Editing a nanobody against Shigella SpaK

The target is SpaK, a surface presentation of antigens protein from Shigella sonnei: MSNINLVQLVRDSLFTIGCPPSIITDLDSHSAITISLDSMPAINIALVNEQVMLWANFDAPSDVKLQSSAYNILNLMLMNFSYSINELVELHRSDEYLQLRVVIKDDYVHDGIVFAEILHEFYQRMEILNEVL

The binder begins as this nanobody: QVQLVESGGGLVQAGGSLRLSCAASGRTDDIFATGWYRQAPGKQRELVAAIAMFSITKYGDFVKGRFTISRGNAKNTVYLQMNSLSVEDTAVYYCAARVTAESRLNFDNPDAMDYWGQGTQVTVSS

In silico complex, binder last:
């Protein structure tokens, strides 16, 4: 059973990547931590079933756009994500959102320097998705 | 593992503008942050502008809104747009990249950067 201080983990990670902690909102221990971004959906971070989860909610694309981007989306989803419990970044669809999601292996949630690498890779996946939608 | 190549330097009259480019190659997916630093003769290398993850930017105090750092559409290129140049801006301008997730990243400390370009000369004539 891991003892995770999620707020401290995220703050340490932001210092490692040179970002001010002011971009964090909702530092409540009972809700998701949110990293606000300028031209993309926020990154959400929370403990879910005692595991660290990251997700971002993109506006659901039209069926036409989804069809035209399907090959690029498939290639994105086929990329391995070694920090994830299932080695993948997941894509979940609802009426409102196309959600990019990952659950992080327990090995990587205790060191802000390592978690900075995870934020980096997740953000890169977000950039790819943002360009193809 | 990461190579950085600057371009766009040269001679310009005071009040003029230049745009510097930094092209990265190699393992560019590892780059957390890219910065522009400058060094005038007899002075220490100093931060001009940096762009971190999430497109967060930081500028040296002397910039005072005259310069803008940005990423190109080809994600491996970072630009420095320099406007309202003065003689005090004459220096060699270096591109630098941070790839190592070590302790705290302080852009004001050039030693925090892992890779450096060869530099491009900017000369502002009066």
């Amino acid at each position: 059973m891991s003892n995770i201080n999620l707020v401290q983990l995220v703050r340490d990670s932001l210092f490692t990547i040179g970002c001010p902690p002011s971009i964090i909102t909702d530092l409540d221990s009972h809700s998701a931590i949110t990293i606000s971004l300028d031209s993309m959906p926020a990154i959400n971070i929370a403990l879910v079933n005692e595991q660290v989860m990251l997700w971002a909610n993109f506006d659901a694309p039209s069926d036409v756009k989804l069809q035209s981007s399907a090959y690029n989306i498939l290639n994105l989803m086929l990329m391995n994500f070694s920090y994830s419990i299932n080695e993948l970044v997941e894509l979940h669809r609802s009426d409102e959102y196309l959600q990019l999601r990952v659950v992080i292996k327990d090995d990587y949630v205790h060191d802000g320097i390592v978690f900075a690498e995870i934020l980096h890779e997740f953000y890169q996946r977000m950039e790819i998705l943002n360009e193809v939608l | 593992q990461v190579q950085l190549v600057e371009s766009g330097g040269g001679l310009v009259q005071a009040g003029g503008s230049l745009r510097l480019s930094c092209a990265a190659s190699g393992r560019t997916d590892d780059i957390f942050a890219t910065g522009w630093y400058r060094q005038a003769p007899g002075k220490q290398r100093e931060l001009v502008a940096a762009i971190a993850m999430f497109s967060i930017t930081k500028y040296g105090d002397f910039v005072k809104g005259r310069f803008t750092i940005s990423r190109g559409n080809a994600k491996n290129t970072v630009y420095l747009q320099m406007n309202s140049l003065s003689v005090e801006d004459t220096a060699v301008y270096y591109c630098a990249a941070r790839v190592t997730a070590e302790s705290r990243l302080n852009f004001d400390n050039p030693d925090a950067m892992d890779y450096w370009g060869q530099g491009t000369q900017v000369t502002v004539s009066s």

Numbering is sequential along each chain. The site on SpaK joins a helix and loop spanning Leu14 to Pro20, the hydrophobic residues Ile23, Ile35, Leu37 and Ile43, and a helical face from Ile113 to Glu127. Each step edits the best design so far, called the template. All structures and binding effects here are computed predictions, not experimental findings.

Problem: Is the Ile31 to Ser variant, in CDR1, worth pursuing?

Solution: Not for binding, which is predicted to stay about the same, so the template stands. Serine only grazes target His120, but the backbone hydrogen bond to that histidine passes from binder Ile31 to Asp29, perhaps compensating.

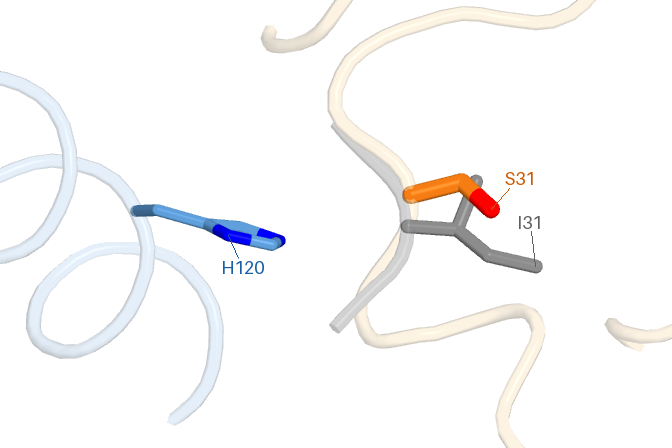
Ile31 to Ser beside target His120, with the old side chain gray, the new one orange and the target blue. Here and below, any dashes link polar atoms that lie close in one sampled model; a bond that most other predictions lack is treated as absent in the text.

Problem: How would you describe the impact of Ala101 to Leu with Leu105 to Phe, both in CDR3?

Solution: Positive, by prediction, and both enter the template. Alanine touches target Glu117, while the longer leucine also reaches Thr16 and Ala116, plausibly filling spare room. Binder Phe105 stays against target Gly18 but gives up Ile17 and a backbone hydrogen bond with Phe15. Neither edit can take sole credit.

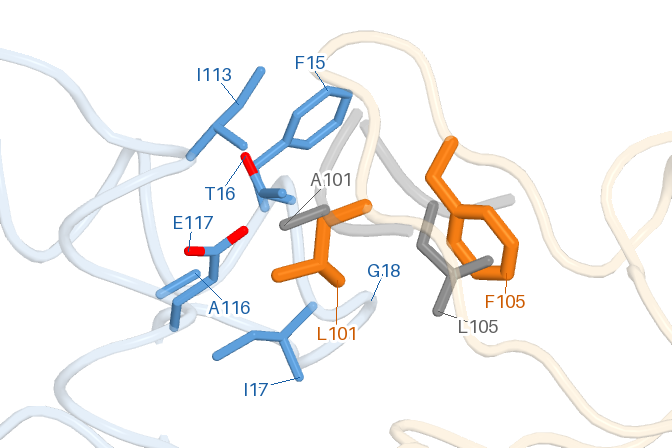
Ala101 to Leu and Leu105 to Phe near target Phe15 through Gly18, Ala116 and Glu117.

Problem: True or false: Leu101 to Ser changes binding very little.

Solution: False; predicted binding deteriorates sharply, and leucine stays. The variant cannot be placed reliably on SpaK. A small polar side chain probably cannot replace leucine's packing against target Thr16, Ala116 and Glu117.

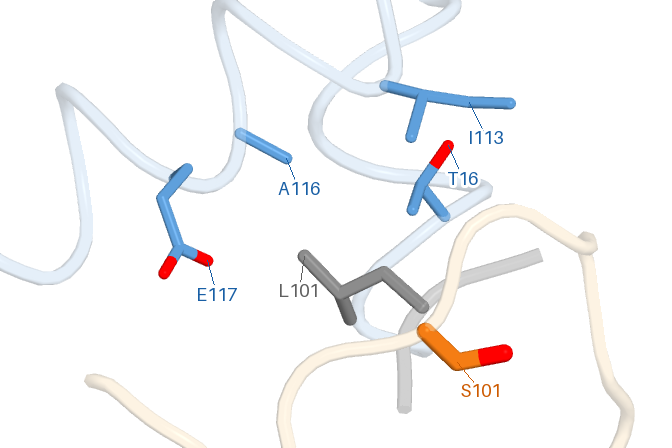
Leu101 to Ser among target Thr16, Ile113, Ala116 and Glu117.

Problem: Does Asp29 to Ser, in CDR1, undermine what the template does well?

Solution: No, it keeps pace in predicted binding, though it is not adopted. The hydrogen bond to target Gln124 survives. It comes from the binder's backbone, which may explain why the side chain matters little.

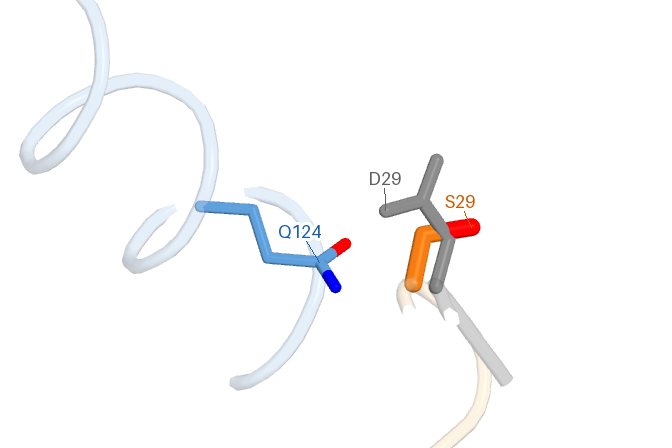
Asp29 to Ser beside target Gln124.

Problem: What verdict would you give Ile31 to Asn, Met53 to Tyr and Ser103 to Lys, one in each CDR?

Solution: Very unfavourable; modelled binding drops steeply, and none is kept. No dependable pose emerges. In the template, flexible Met53 fits against target Ile17, Leu119 and His120, where a rigid ring might clash, but either other edit could be responsible.

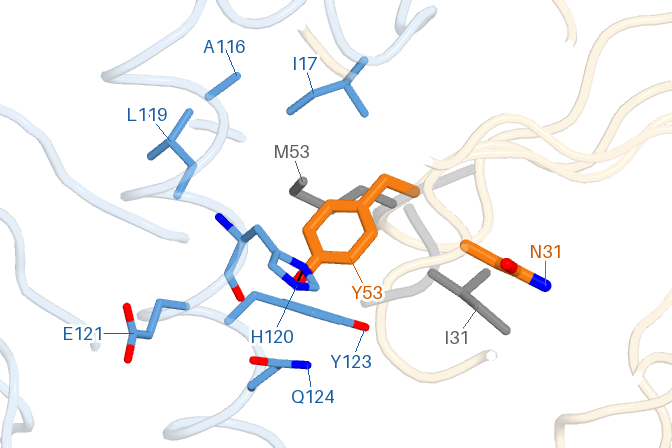
Met53 to Tyr and Ile31 to Asn near target Ile17, Leu119, His120 and Tyr123.

Problem: Does Phe32 to Thr, in CDR1, make this a weaker binder?

Solution: Yes, it is predicted to be weaker, so the template holds. Threonine still meets target His120, but binder Ile31 loses its hydrogen bond there, and binder Met53 leaves target Leu119. The aromatic ring may help seat its neighbours on the helix.

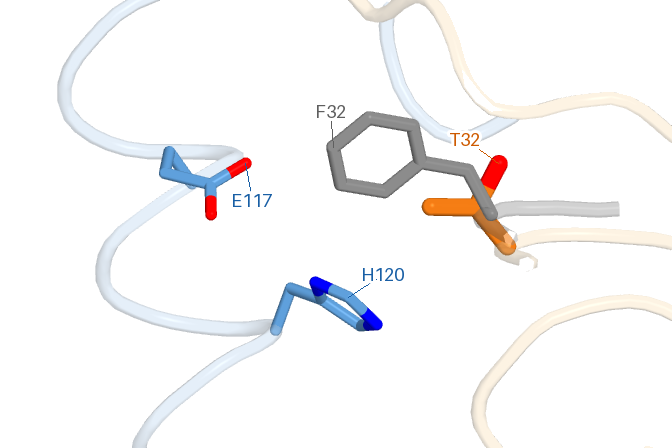
Phe32 to Thr beside target Glu117 and His120.

Problem: Is a variant with Ser55 to Gly in CDR2, plus Asn106 to Asp and Phe107 to Gln in CDR3, worth pursuing?

Solution: No, it is expected to bind worse and is set aside. Binder position 107 trades ring packing on target Gly18 for a hydrogen bond to its backbone, possibly a poor exchange, since glutamine must shed water to make it. Binder positions 55 and 106 have little contact before or after, though their edits may also contribute.

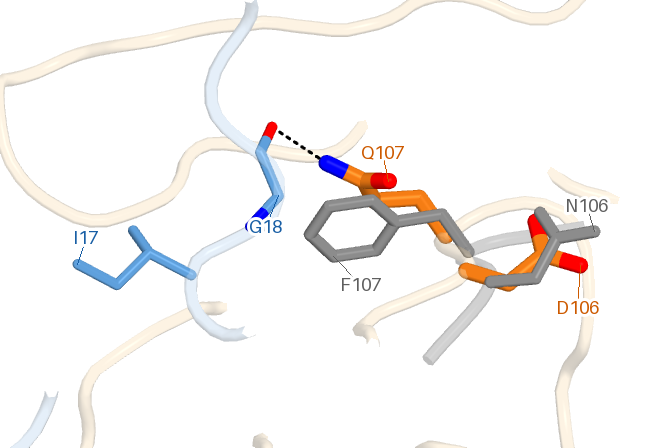
Phe107 to Gln and Asn106 to Asp, with target Ile17 and Gly18.

Problem: How would you describe the impact of Phe32 to Tyr, Ser55 to Gly and Ile56 to Leu, across CDR1 and CDR2?

Solution: Negative for predicted binding; the template is unchanged. Binder Tyr32 keeps target His120, and binder Leu56 keeps target Cys19 and Ile23 but loses Pro20. CDR1's backbone hydrogen bonds to target His120 and Gln124 disappear. Glycine, shared with the previous step, may loosen CDR2, but it is not tested alone.

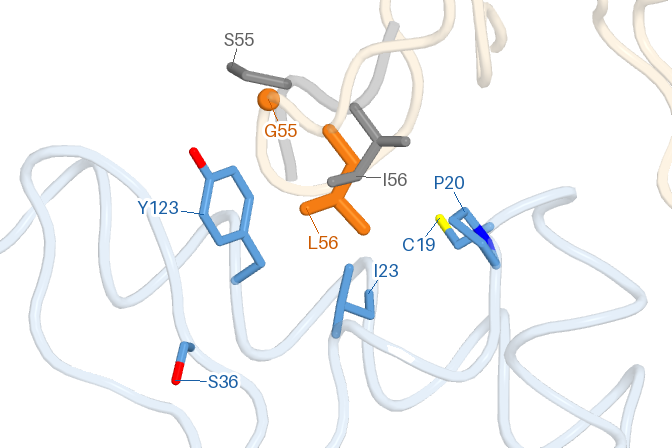
Ile56 to Leu and Ser55 to Gly near target Cys19, Pro20, Ile23 and Tyr123.

Problem: True or false: combining Asp29 to Ser, Phe32 to Tyr and Ile56 to Asn changes binding very little.

Solution: False; computed binding improves, and all three join the template. Binder Tyr32 lies against target Glu117 as well as His120, a polar patch that may suit a hydroxyl-bearing ring. Binder Asn56 retains target Cys19 and Pro20 while releasing Ile23, and binder Ser29 keeps the bond to target Gln124. The serine edit is neutral alone, which hints at the other two without separating them.

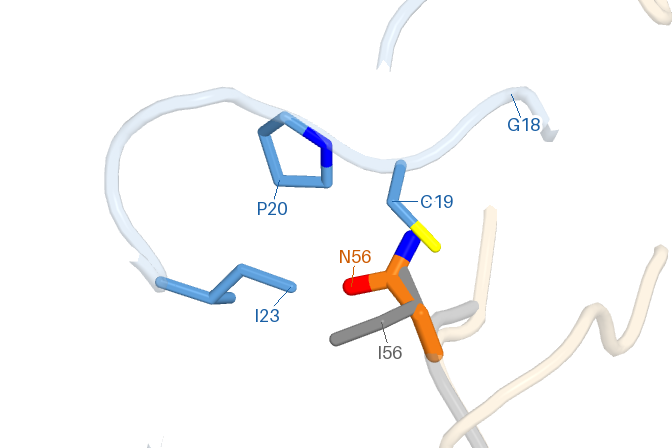
Ile56 to Asn beside target Gly18, Cys19, Pro20 and Ile23.

Problem: Do Ser103 to Asn and Asp108 to Asn, in CDR3, undermine the template?

Solution: Yes, predicted binding falls, and both are dropped. Binder Ser103 brushes target Phe15, Thr16 and Ile113, whereas asparagine brushes only Ile113. Binder position 108 makes no lasting contact either way. Binder Arg98 loses its hydrogen bond to target Ile17, suggesting a shifted loop, but the direct contacts explain little.

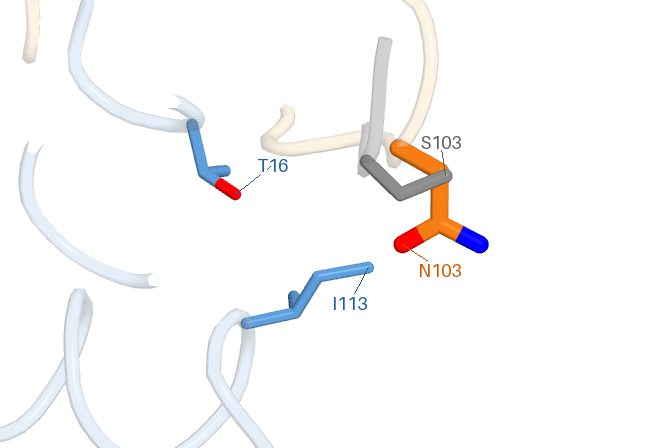
Ser103 to Asn near target Thr16 and Ile113.

Problem: What verdict would you give Arg98 to Tyr, in CDR3?

Solution: Favourable; predicted binding goes up, and this becomes the template. Arginine hydrogen bonds to the backbone of target Thr16 and Ile17, tyrosine only to Thr16. Binder Leu101 moves from target Ala116 and Glu117 to Ile113. The contacts offer no obvious reason for the gain, though a stiffer, uncharged side chain may cost less to bury.

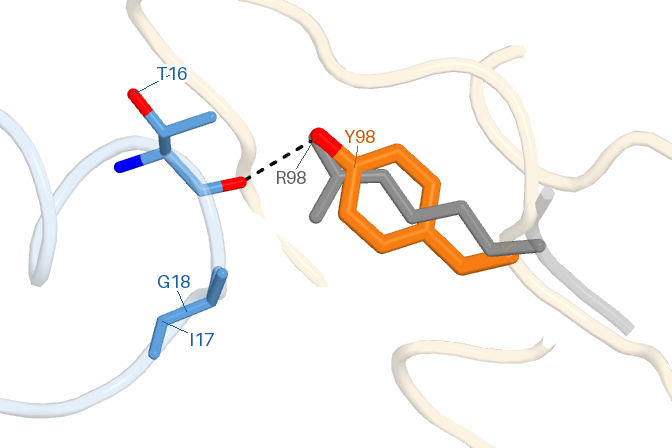
Arg98 to Tyr beside target Thr16, Ile17 and Gly18.

Problem: Do Tyr32 to Lys and Ser55 to Ile make this a weaker binder?

Solution: Yes, far weaker by prediction, and neither is kept. Lysine forms a salt bridge with target Glu117 and still meets His120, while isoleucine gains packing on target Cys19 and Pro20. However, binder Phe54 loses target Ile23 and Ile35 while gaining Leu14 and Cys19, and binder Ile31 loses its hydrogen bond. The new contacts may come at the price of a well-seated hydrophobic centre.

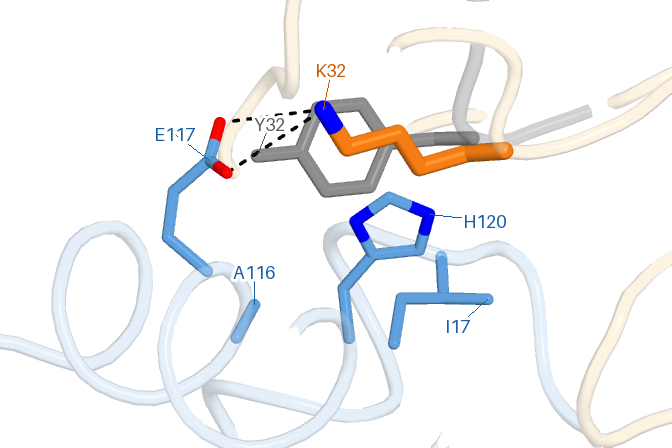
Tyr32 to Lys among target Ile17, Ala116, Glu117 and His120.

Problem: Is a variant with Ala52 to Trp and Met53 to Asn in CDR2, plus Ser103 to Ile, worth pursuing?

Solution: No, its modelled binding is much worse, and the template stays. The pose is uncertain. Binder Ala52 skims target Ile17, Gly18 and Cys19, where tryptophan may not fit, and asparagine probably forfeits methionine's hydrophobic packing. This step cannot divide the blame among the three edits.

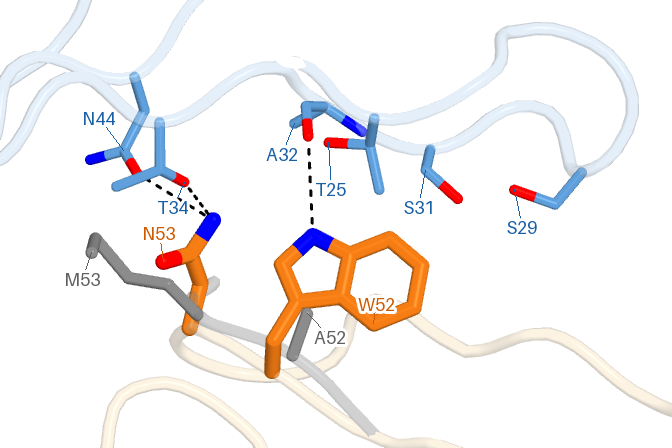
Met53 to Asn and Ala52 to Trp, with the template laid onto the new pose near target Thr25, Ser29, Thr34 and Asn44.

Problem: How would you describe the impact of Ser103 to Ile alone?

Solution: Strongly negative for predicted binding, so serine remains. This edit by itself leaves no trustworthy pose. Serine's light touch on target Phe15, Thr16 and Ile113 gives little warning; a bulky, branched residue may crowd that spot or distort CDR3.

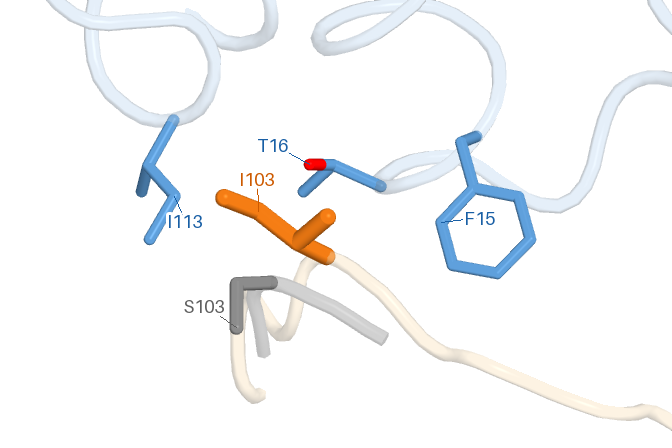
Ser103 to Ile beside target Phe15, Thr16 and Ile113.

Problem: True or false: the CDR3 edits Tyr98 to Arg, Glu102 to Thr and Ser103 to Gly together change binding very little.

Solution: False; computed binding deteriorates, and the template is retained. Arginine keeps the hydrogen bond to target Thr16, and binder positions 102 and 103 remain marginal contacts. Binder Leu101 and Phe105 lose their packing on target Ile113 and Gly18 respectively. Undoing the earlier tyrosine gain probably explains some of the decline.

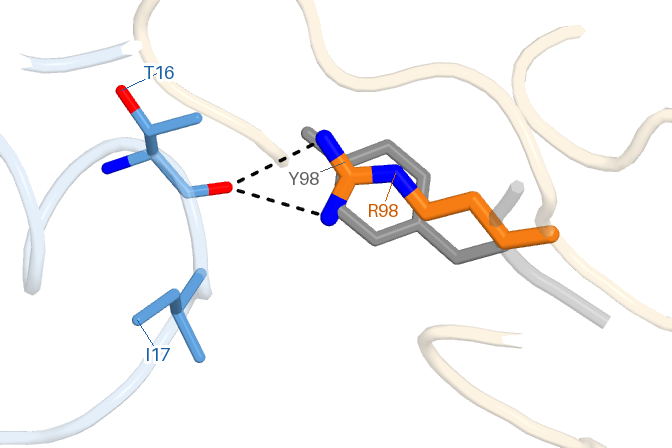
Tyr98 to Arg beside target Thr16 and Ile17.

Problem: Do Met53 to Asn and Phe54 to Lys, in CDR2, undermine the template?

Solution: Yes, predicted binding suffers severely, and both are rejected. The variant has no reliable placement. In the template, Met53 rests on target Ile17, Leu119, His120 and Tyr123, and Phe54 on target Ile17, Ile23, Ile35, Leu37, Ile43 and Tyr123. Burying an amide and a charge on this greasy surface is probably costly.

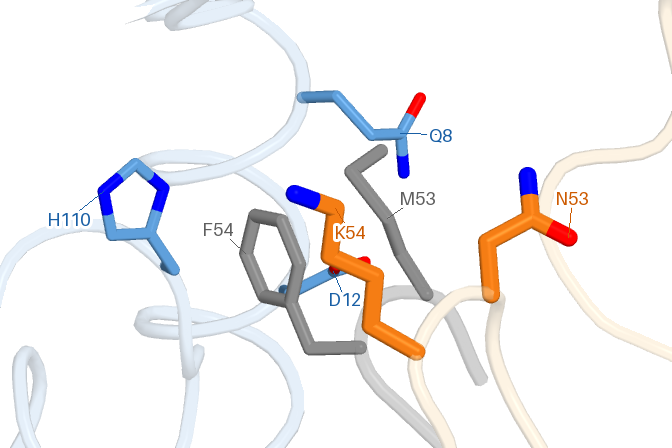
Phe54 to Lys and Met53 to Asn, with the template laid onto the new pose near target Gln8, Asp12 and His110.

The best design combines Asp29 to Ser, Phe32 to Tyr, Ile56 to Asn, Arg98 to Tyr, Ala101 to Leu and Leu105 to Phe. It has a confidently modelled interface and is predicted to bind far better than the start: QVQLVESGGGLVQAGGSLRLSCAASGRTSDIYATGWYRQAPGKQRELVAAIAMFSNTKYGDFVKGRFTISRGNAKNTVYLQMNSLSVEDTAVYYCAAYVTLESRFNFDNPDAMDYWGQGTQVTVSS

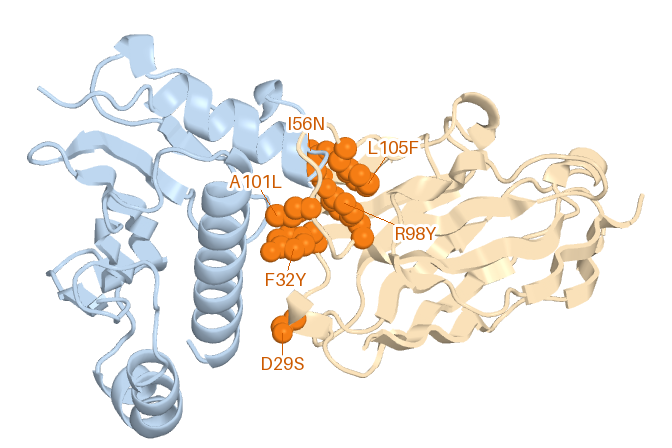
The final complex, with SpaK pale blue, the binder pale orange and side chains that differ from the start as orange spheres.

Against SpaK, the predictions favour a hydrophobic CDR2 centre, with binder Met53 on the target helix and Phe54 among the target's aliphatic residues. In CDR1 they favour an aromatic residue at 32 and backbone hydrogen bonds to target His120 and Gln124; binder positions 29 and 31 each tolerate serine. In CDR3 they favour Tyr98 bonding to target Thr16, leucine's bulk at 101, a small serine at 103, and Phe105 and Phe107 against target Gly18. At the edges, binder Asn56 meets target Cys19 and Pro20, and framework Lys75 pairs with target Glu127.

The clearest edits to avoid, each tested alone, are Leu101 to Ser, Ser103 to Ile and Phe32 to Thr. Combined edits also argue, less directly, against polar replacements at binder positions 53 and 54 and against changing Ser55. A new salt bridge or hydrogen bond does not ensure better predicted binding when existing packing is lost alongside it.